Interviewer: How does a small helical protein grip a stretch made largely of leucines and alanines, with only scattered polar groups to hold it in register? That is the problem posed by this site on a lipoprotein with a Yx(FWY)xxD motif.

The target is: MLKISSTLKALLTAAALASSGLAFAAEPGMAQDGILTQHSGLTLYTFDKDSGGKSACNDQCAVNWPPLFAEATDKPSGKWTTIKRDDGKMQWAYDGKPVYGYKDDKKAGDKTGDGKGGAWHVVKP

The starting minibinder is: SGERARQERLAAAQVELIFRIARREVPKRSPELQREFRRFRRDILRIMRRHGAVAAYEALMRALQ

Structure prediction before any mutation:
């Protein structure tokens, strides 16, 4: 159990109460430092070979570039939509383009996938 | 399962939003509180990396009780 001061507890409690009115509108990611990330801070990428809202990244590609999976019940929000992958799983798309993580990004702020193969790019919202 | 993945995503969003809201107020407080906030946030994010976002959310809420 983590112990914190009464002052920090009060501040975080107020923040938690304020956030409860926004939980339903929570999107799968956000802009951080001018690029699109998951809420963990891990960077999201697009793939130039994707077209028509379809993912061309399957099998080993999807192991190296894990799709940001969505649930069938997830609803569009802002520029976030969902697409159906060839295997039937749902994937998040941003501004019409499917988005992915990168297996070698280990912490928030890593963007080691940018420019890979000339086809993988960070997303600037 | 797919429902567990959704719960993980929602928990991660909630933890991030709580810290994002709190971070607006932390710079107005003492240096001691600022250091305490950074340490606490680091510890929660470590739980998230090691044990998942639901575990991190539960640890955060338990600390507020």

Designer: It has to cover the nonpolar surface while finding partners for serines and exposed backbone. All the structures and outcomes here are computed, not measured.

Interviewer: Take histidine in place of the binder's Leu64, which rests against target Lys9 and Leu12. Does predicted binding survive intact?

Designer: No, it weakens, and the variant has no reliable placement on the target. A polar ring is probably a poor substitute for leucine against these nonpolar groups. Leu64 stays.

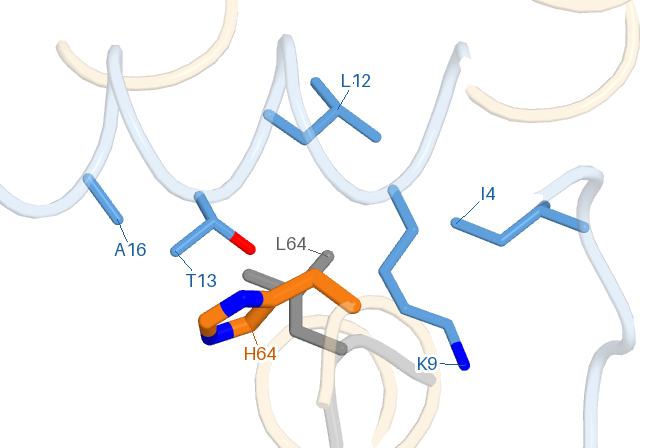
Histidine in place of Leu64 near target Lys9 and Leu12, with the old side chain gray, the new one orange and target residues blue. Only one of the repeated predictions is pictured each time, with dashes for its possible hydrogen bonds; only those that persist from model to model count as bonds in the text.

Interviewer: Now glutamate in place of Gln14, which hydrogen-bonds to target Ser19, and valine in place of Ala22, which grazes target Leu11, Leu12 and Ala15. Is predicted binding better or worse?

Designer: Neither; about the same. Glutamate keeps the hydrogen bond and valine meets both leucines, but binder Val26 and Arg29 lose target Leu11. Gains and losses may cancel. Neither replacement is kept.

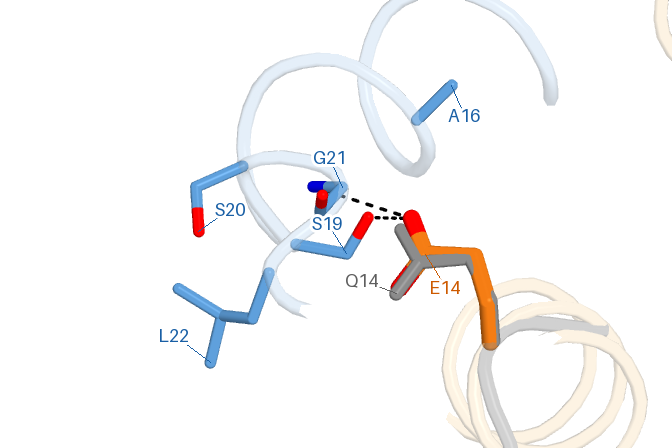
Glutamate in place of Gln14, near target Ser19 and Leu22.

Interviewer: Arg29, in a binder loop, lies against target Leu11. Does glutamine in its place leave modelled binding intact?

Designer: Yes, essentially untouched. Glutamine reaches the same leucine, so the contact seems not to need a positive charge. The starting design remains the best so far.

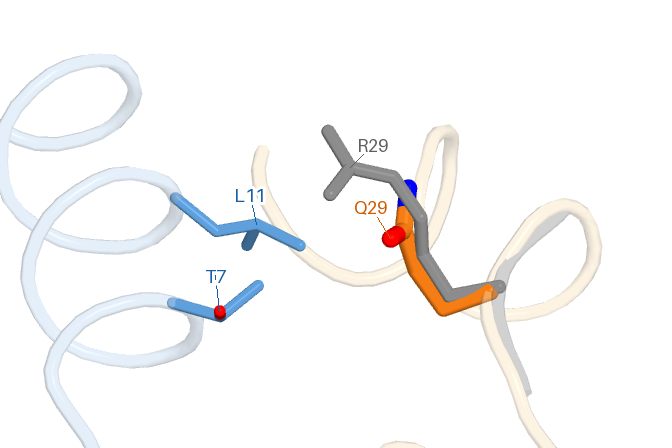
Glutamine in place of Arg29, near target Thr7 and Leu11.

Interviewer: True or false: glutamate in place of that same Arg29 would cost some predicted binding.

Designer: False; it is retained. Glutamate makes no stable contact, and binder Glu25 and Val26 also let go of target Leu11, so this edge of the interface appears forgiving. With no gain, arginine stays.

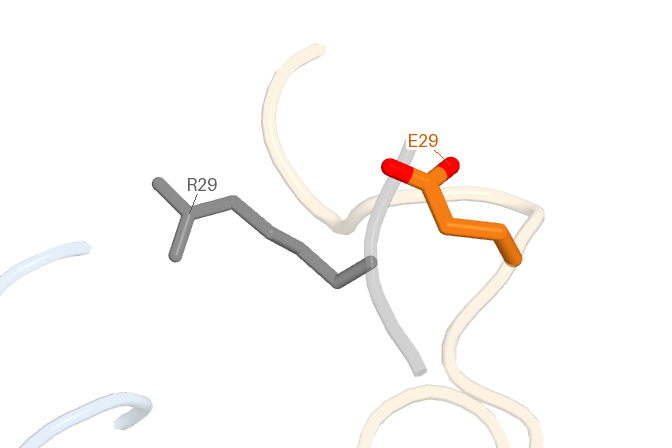
Glutamate in place of Arg29, with no target residue close enough to show.

Interviewer: What happens with glutamate in place of Leu17, which touches target Ser19 and Leu22 from the binder's first helix?

Designer: Predicted binding improves. Glutamate keeps both contacts, while binder Leu10 gains target Ala23 and Phe24, and binder Ala11 also reaches Phe24. Its carbon stem may supply enough packing while its charged tip faces water, letting the helix settle differently. This becomes the best design so far.

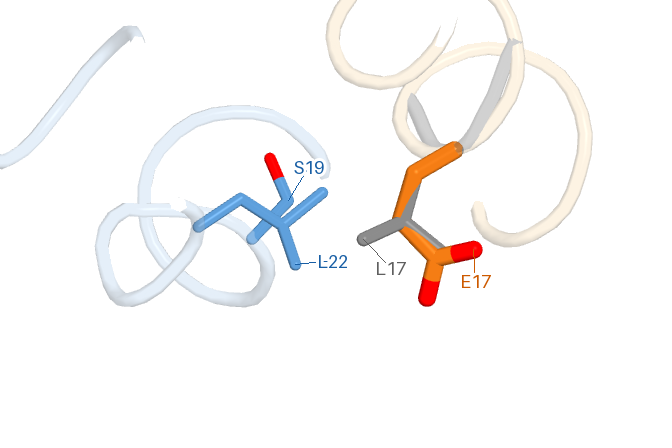
Glutamate in place of Leu17, beside target Ser19 and Leu22.

Interviewer: Try arginine in place of that Glu17, and histidine in place of Gln7, which touches target Met30 and Ala31 and hydrogen-bonds to the Ala31 backbone. Does predicted binding survive?

Designer: It weakens. Histidine meets target His39 instead, arginine keeps only target Ser19, and the salt bridge from binder Arg6 to target Glu27 disappears. Either replacement could be responsible, and both are dropped.

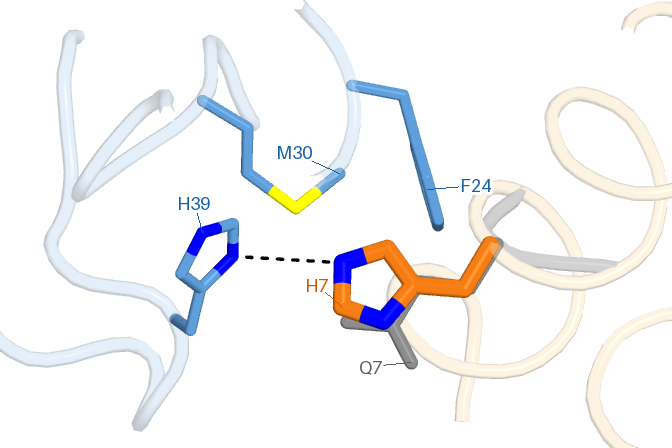
Histidine in place of Gln7, with target Phe24, Met30 and His39.

Interviewer: Binder Ile18 sits against target Ala16. With asparagine in its place, is predicted binding better or worse than in the best design so far?

Designer: About the same. Asparagine keeps that contact and hydrogen-bonds to target Ser19, while binder Leu64 loses target Lys9. The new bond may only repay the cost of taking an amide out of water. Isoleucine stays.

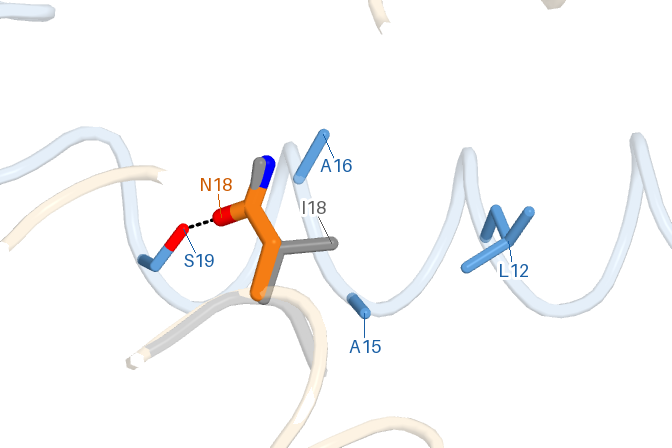
Asparagine in place of Ile18, near target Ala16 and Ser19.

Interviewer: Gln14 now hydrogen-bonds to target Ser19 and the backbone of Ser19 and Ala25, and touches Leu22, Phe24 and Ala25. Does glutamate in its place, alone, leave predicted binding intact?

Designer: Yes, much as it was. Glutamate loses the backbone bonds but still bonds to target Ser19 and touches Leu22 and Phe24, which apparently suffices here. It is not adopted.

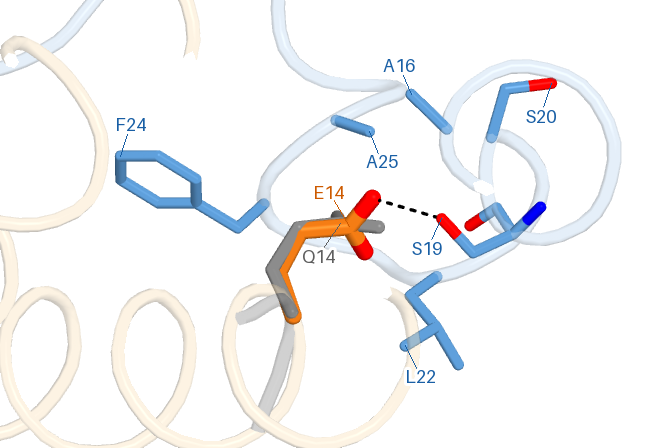
Glutamate in place of Gln14, among target Ser19, Leu22, Phe24 and Ala25.

Interviewer: Consider glutamine in place of Arg29, beside target Leu11, with leucine in place of Phe40, which contacts target Leu2, Ile4 and Leu12. True or false: the pair costs predicted binding.

Designer: False; it gains. Glutamine keeps target Leu11, and leucine keeps Leu2 and Ile4 but not Leu12. Binder Glu36 picks up target Ile4, and binder Glu3 reaches target Pro125. Glutamine alone was neutral earlier, hinting that the smaller leucine lets the second helix fit better, but leucine is never tried alone. Both join the best design so far.

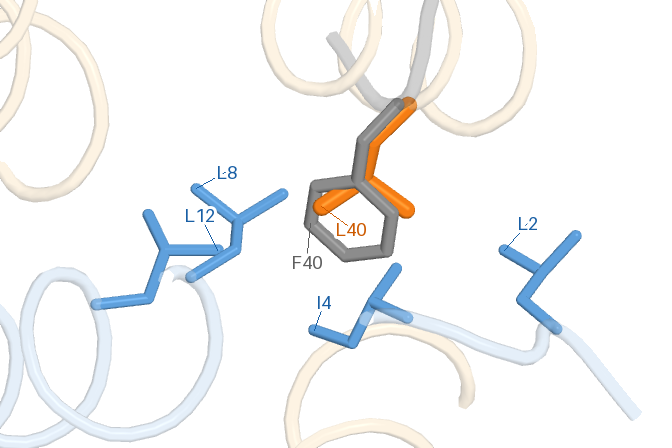
Leucine in place of Phe40, with target Leu2, Ile4, Leu8 and Leu12.

Interviewer: Arg4 hydrogen-bonds to the backbone of target Ala31, and Glu17 touches target Ser19 and Leu22. What happens with phenylalanine in place of Arg4 and histidine in place of Glu17?

Designer: Predicted binding gets much weaker, with no dependable arrangement of the complex. Rigid rings may fit poorly where flexible chains were, but the two effects cannot be separated. Neither is kept.

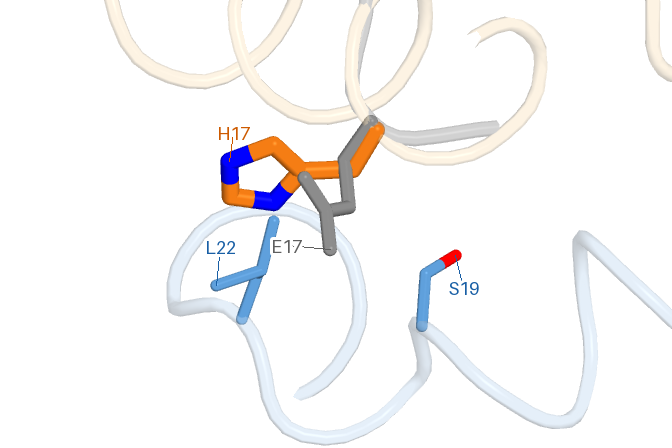
Histidine in place of Glu17, beside target Ser19 and Leu22.

Interviewer: Take leucine in place of Ile47, which just brushes target Leu2, and asparagine in place of Ala63, which rests on it. Does modelled binding survive intact?

Designer: No, it weakens. Leucine makes no lasting contact and asparagine shifts to target Met1. Binder Val26 and Phe37 also lose target Leu11 and Leu12, respectively. Thinner nonpolar cover is a plausible cause, though neither replacement is isolated. Both are set aside.

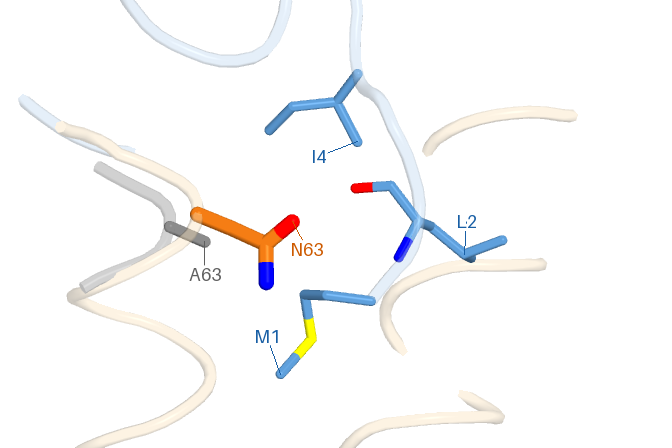
Asparagine in place of Ala63, near target Met1, Leu2 and Ile4.

Interviewer: Would glutamine in place of Ala22, with its light touch on target Leu11, Leu12 and Ala15, make predicted binding better or worse?

Designer: Far worse. Glutamine contacts all three and hydrogen-bonds to the Leu11 backbone, yet binder Ile21 loses target Ser19, and binder Glu25 and Val26 lose Leu11. Valine was tolerated in an earlier pair, so a longer, polar chain probably wedges this tight spot apart. Alanine stays.

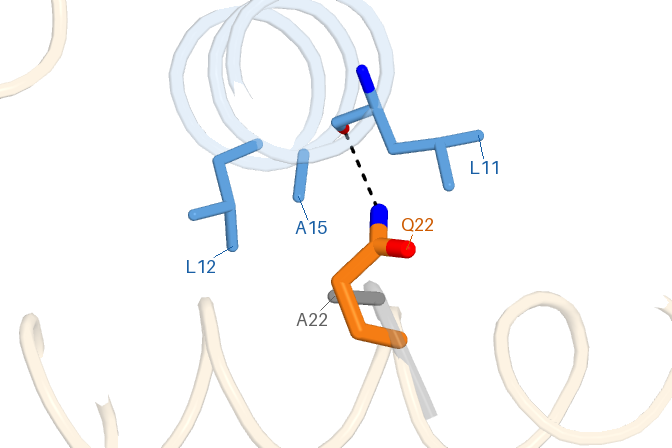
Glutamine in place of Ala22, against target Leu11, Leu12 and Ala15.

Interviewer: Does glutamate in place of Arg4, the residue bonded to the backbone of target Ala31, leave predicted binding intact?

Designer: Yes, and it improves it. Glutamate only skims that alanine and the hydrogen bond is gone, so the contacts do not explain the gain. A negative charge near the start of a helix often stabilizes it, which might contribute. This is now the best design so far.

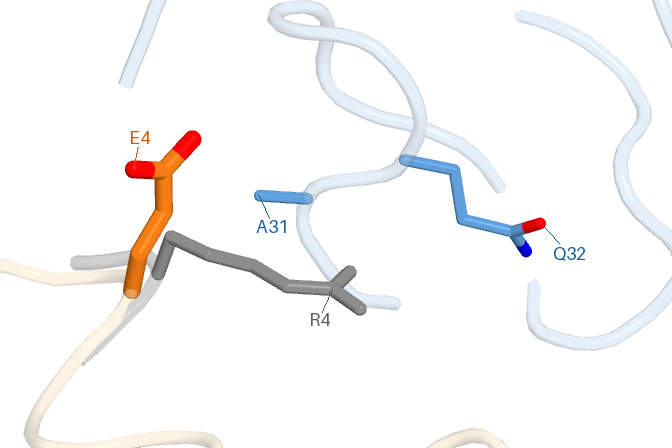
Glutamate in place of Arg4, near target Ala31 and Gln32.

Interviewer: Binder Glu16 has no persistent contact with the target. True or false: arginine in its place would cost predicted binding.

Designer: False; binding is expected to hold. Arginine finds no partner either, presumably why reversing the charge matters so little. Glu16 stays.

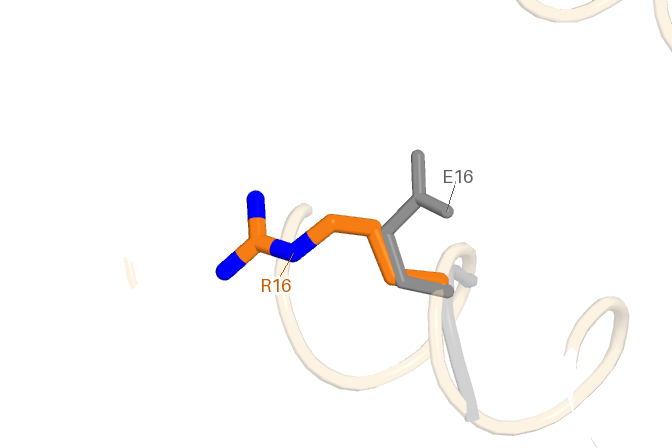
Arginine in place of Glu16, with no target residue near enough to draw.

Interviewer: Glu36 touches target Ile4, Ser5 and Leu8 and hydrogen-bonds to Ser5 and its backbone. Tyr57 lies against target Phe24. What happens with valine in place of each?

Designer: Predicted binding falls sharply, and the binder has no trustworthy position. Valine can offer neither glutamate's hydrogen bonds nor tyrosine's broad ring, and either loss might be enough. The pair is discarded.

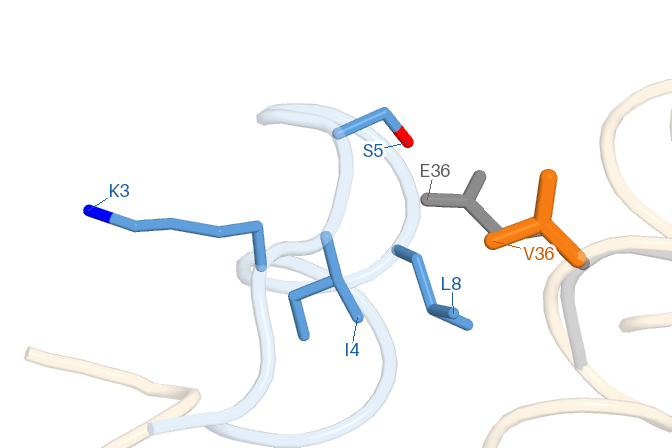
Valine in place of Glu36, near target Ile4, Ser5 and Leu8.

Interviewer: Binder His51 makes no regular contact with the target. Does predicted binding survive glutamine in its place?

Designer: Yes, intact. Glutamine also stays clear, so the position seems to lie outside the interface. The best design so far is unchanged.

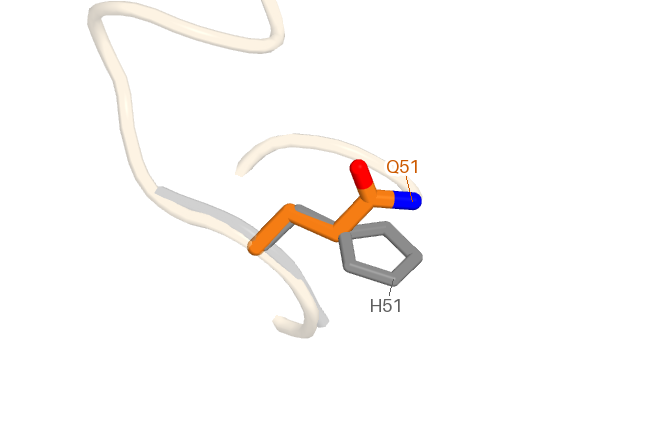
Glutamine in place of His51, with no target residue within drawing range.

Interviewer: Return to glutamate in place of Gln14, which still bonds to target Ser19 and the Ser19 and Ala25 backbone, and touches Leu22, Phe24 and Ala25. On the present background, is predicted binding better or worse?

Designer: Worse. Glutamate holds target Ser19 and Leu22 but loses the backbone bonds and, this time, Phe24 too. Unlike glutamine, it cannot donate a hydrogen bond. Since it was tolerated before, the cost apparently depends on the surrounding sequence. Gln14 stays.

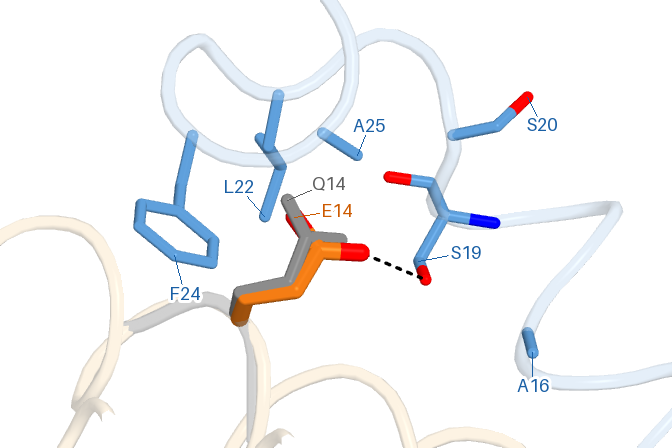
Glutamate in place of Gln14, shown with target Ser19, Leu22, Phe24 and Ala25.

Interviewer: Does methionine in place of Tyr57, the third-helix residue against target Phe24, leave predicted binding intact?

Designer: No, it impairs it severely. Methionine finds no stable contact and the binder shifts, breaking the salt bridge from its Arg6 to target Glu27 and the contact from its Glu3 to target Pro125. The aromatic ring probably braces this end of the interface, which could also account for the earlier result with two valines. Tyrosine stays.

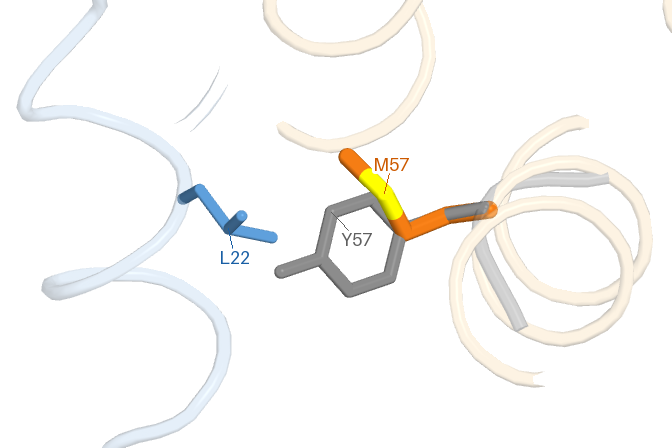
Methionine in place of Tyr57, with target Leu22.

Interviewer: Which design is best overall?

Designer: The one with glutamate in place of Arg4 and Leu17, glutamine in place of Arg29 and leucine in place of Phe40. It is predicted to bind far better than the start, with a confidently modelled interface.

Its sequence is: SGEEARQERLAAAQVEEIFRIARREVPKQSPELQREFRRLRRDILRIMRRHGAVAAYEALMRALQ

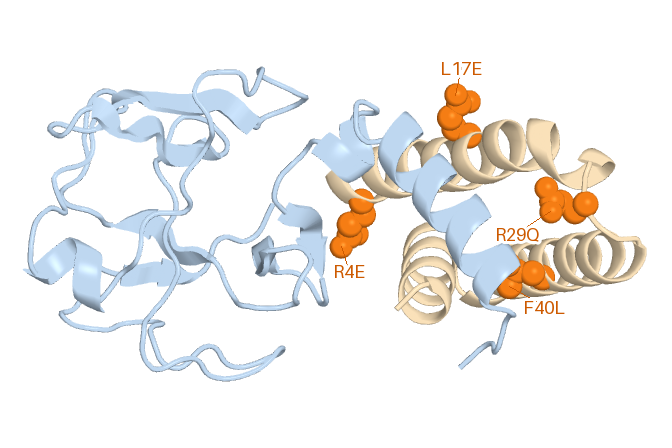
The final complex, with the target pale blue, the binder pale orange and the replaced side chains as orange spheres.

Interviewer: So what does this target want from a binder?

Designer: The predictions favor continuous nonpolar cover. Binder Leu40, Ile44 and Ala63 meet target Leu2; Leu33 and Phe37 meet target Leu8; Phe19 and Leu64 meet target Leu12. They favor a small side chain at binder position 22 and tyrosine at 57, which joins Leu10, Ala11 and Val54 around target Phe24.

Polar residues appear to set the register: binder Gln14 at target Ser19 and Ala25, Gln7 at target Ala31, Glu36 at target Ser5, and Arg6 at target Glu27. Of these, only Gln14 is varied alone. Glutamate is favored at binder positions 4 and 17, while 16, 18, 29 and 51 tolerate the changes tried.

The predictions argue against histidine at 64, a long polar chain at 22, losing the ring at 57, and glutamate at 14 in the final background. An added hydrogen bond is no guarantee of a predicted gain, especially when it disturbs the packing around it.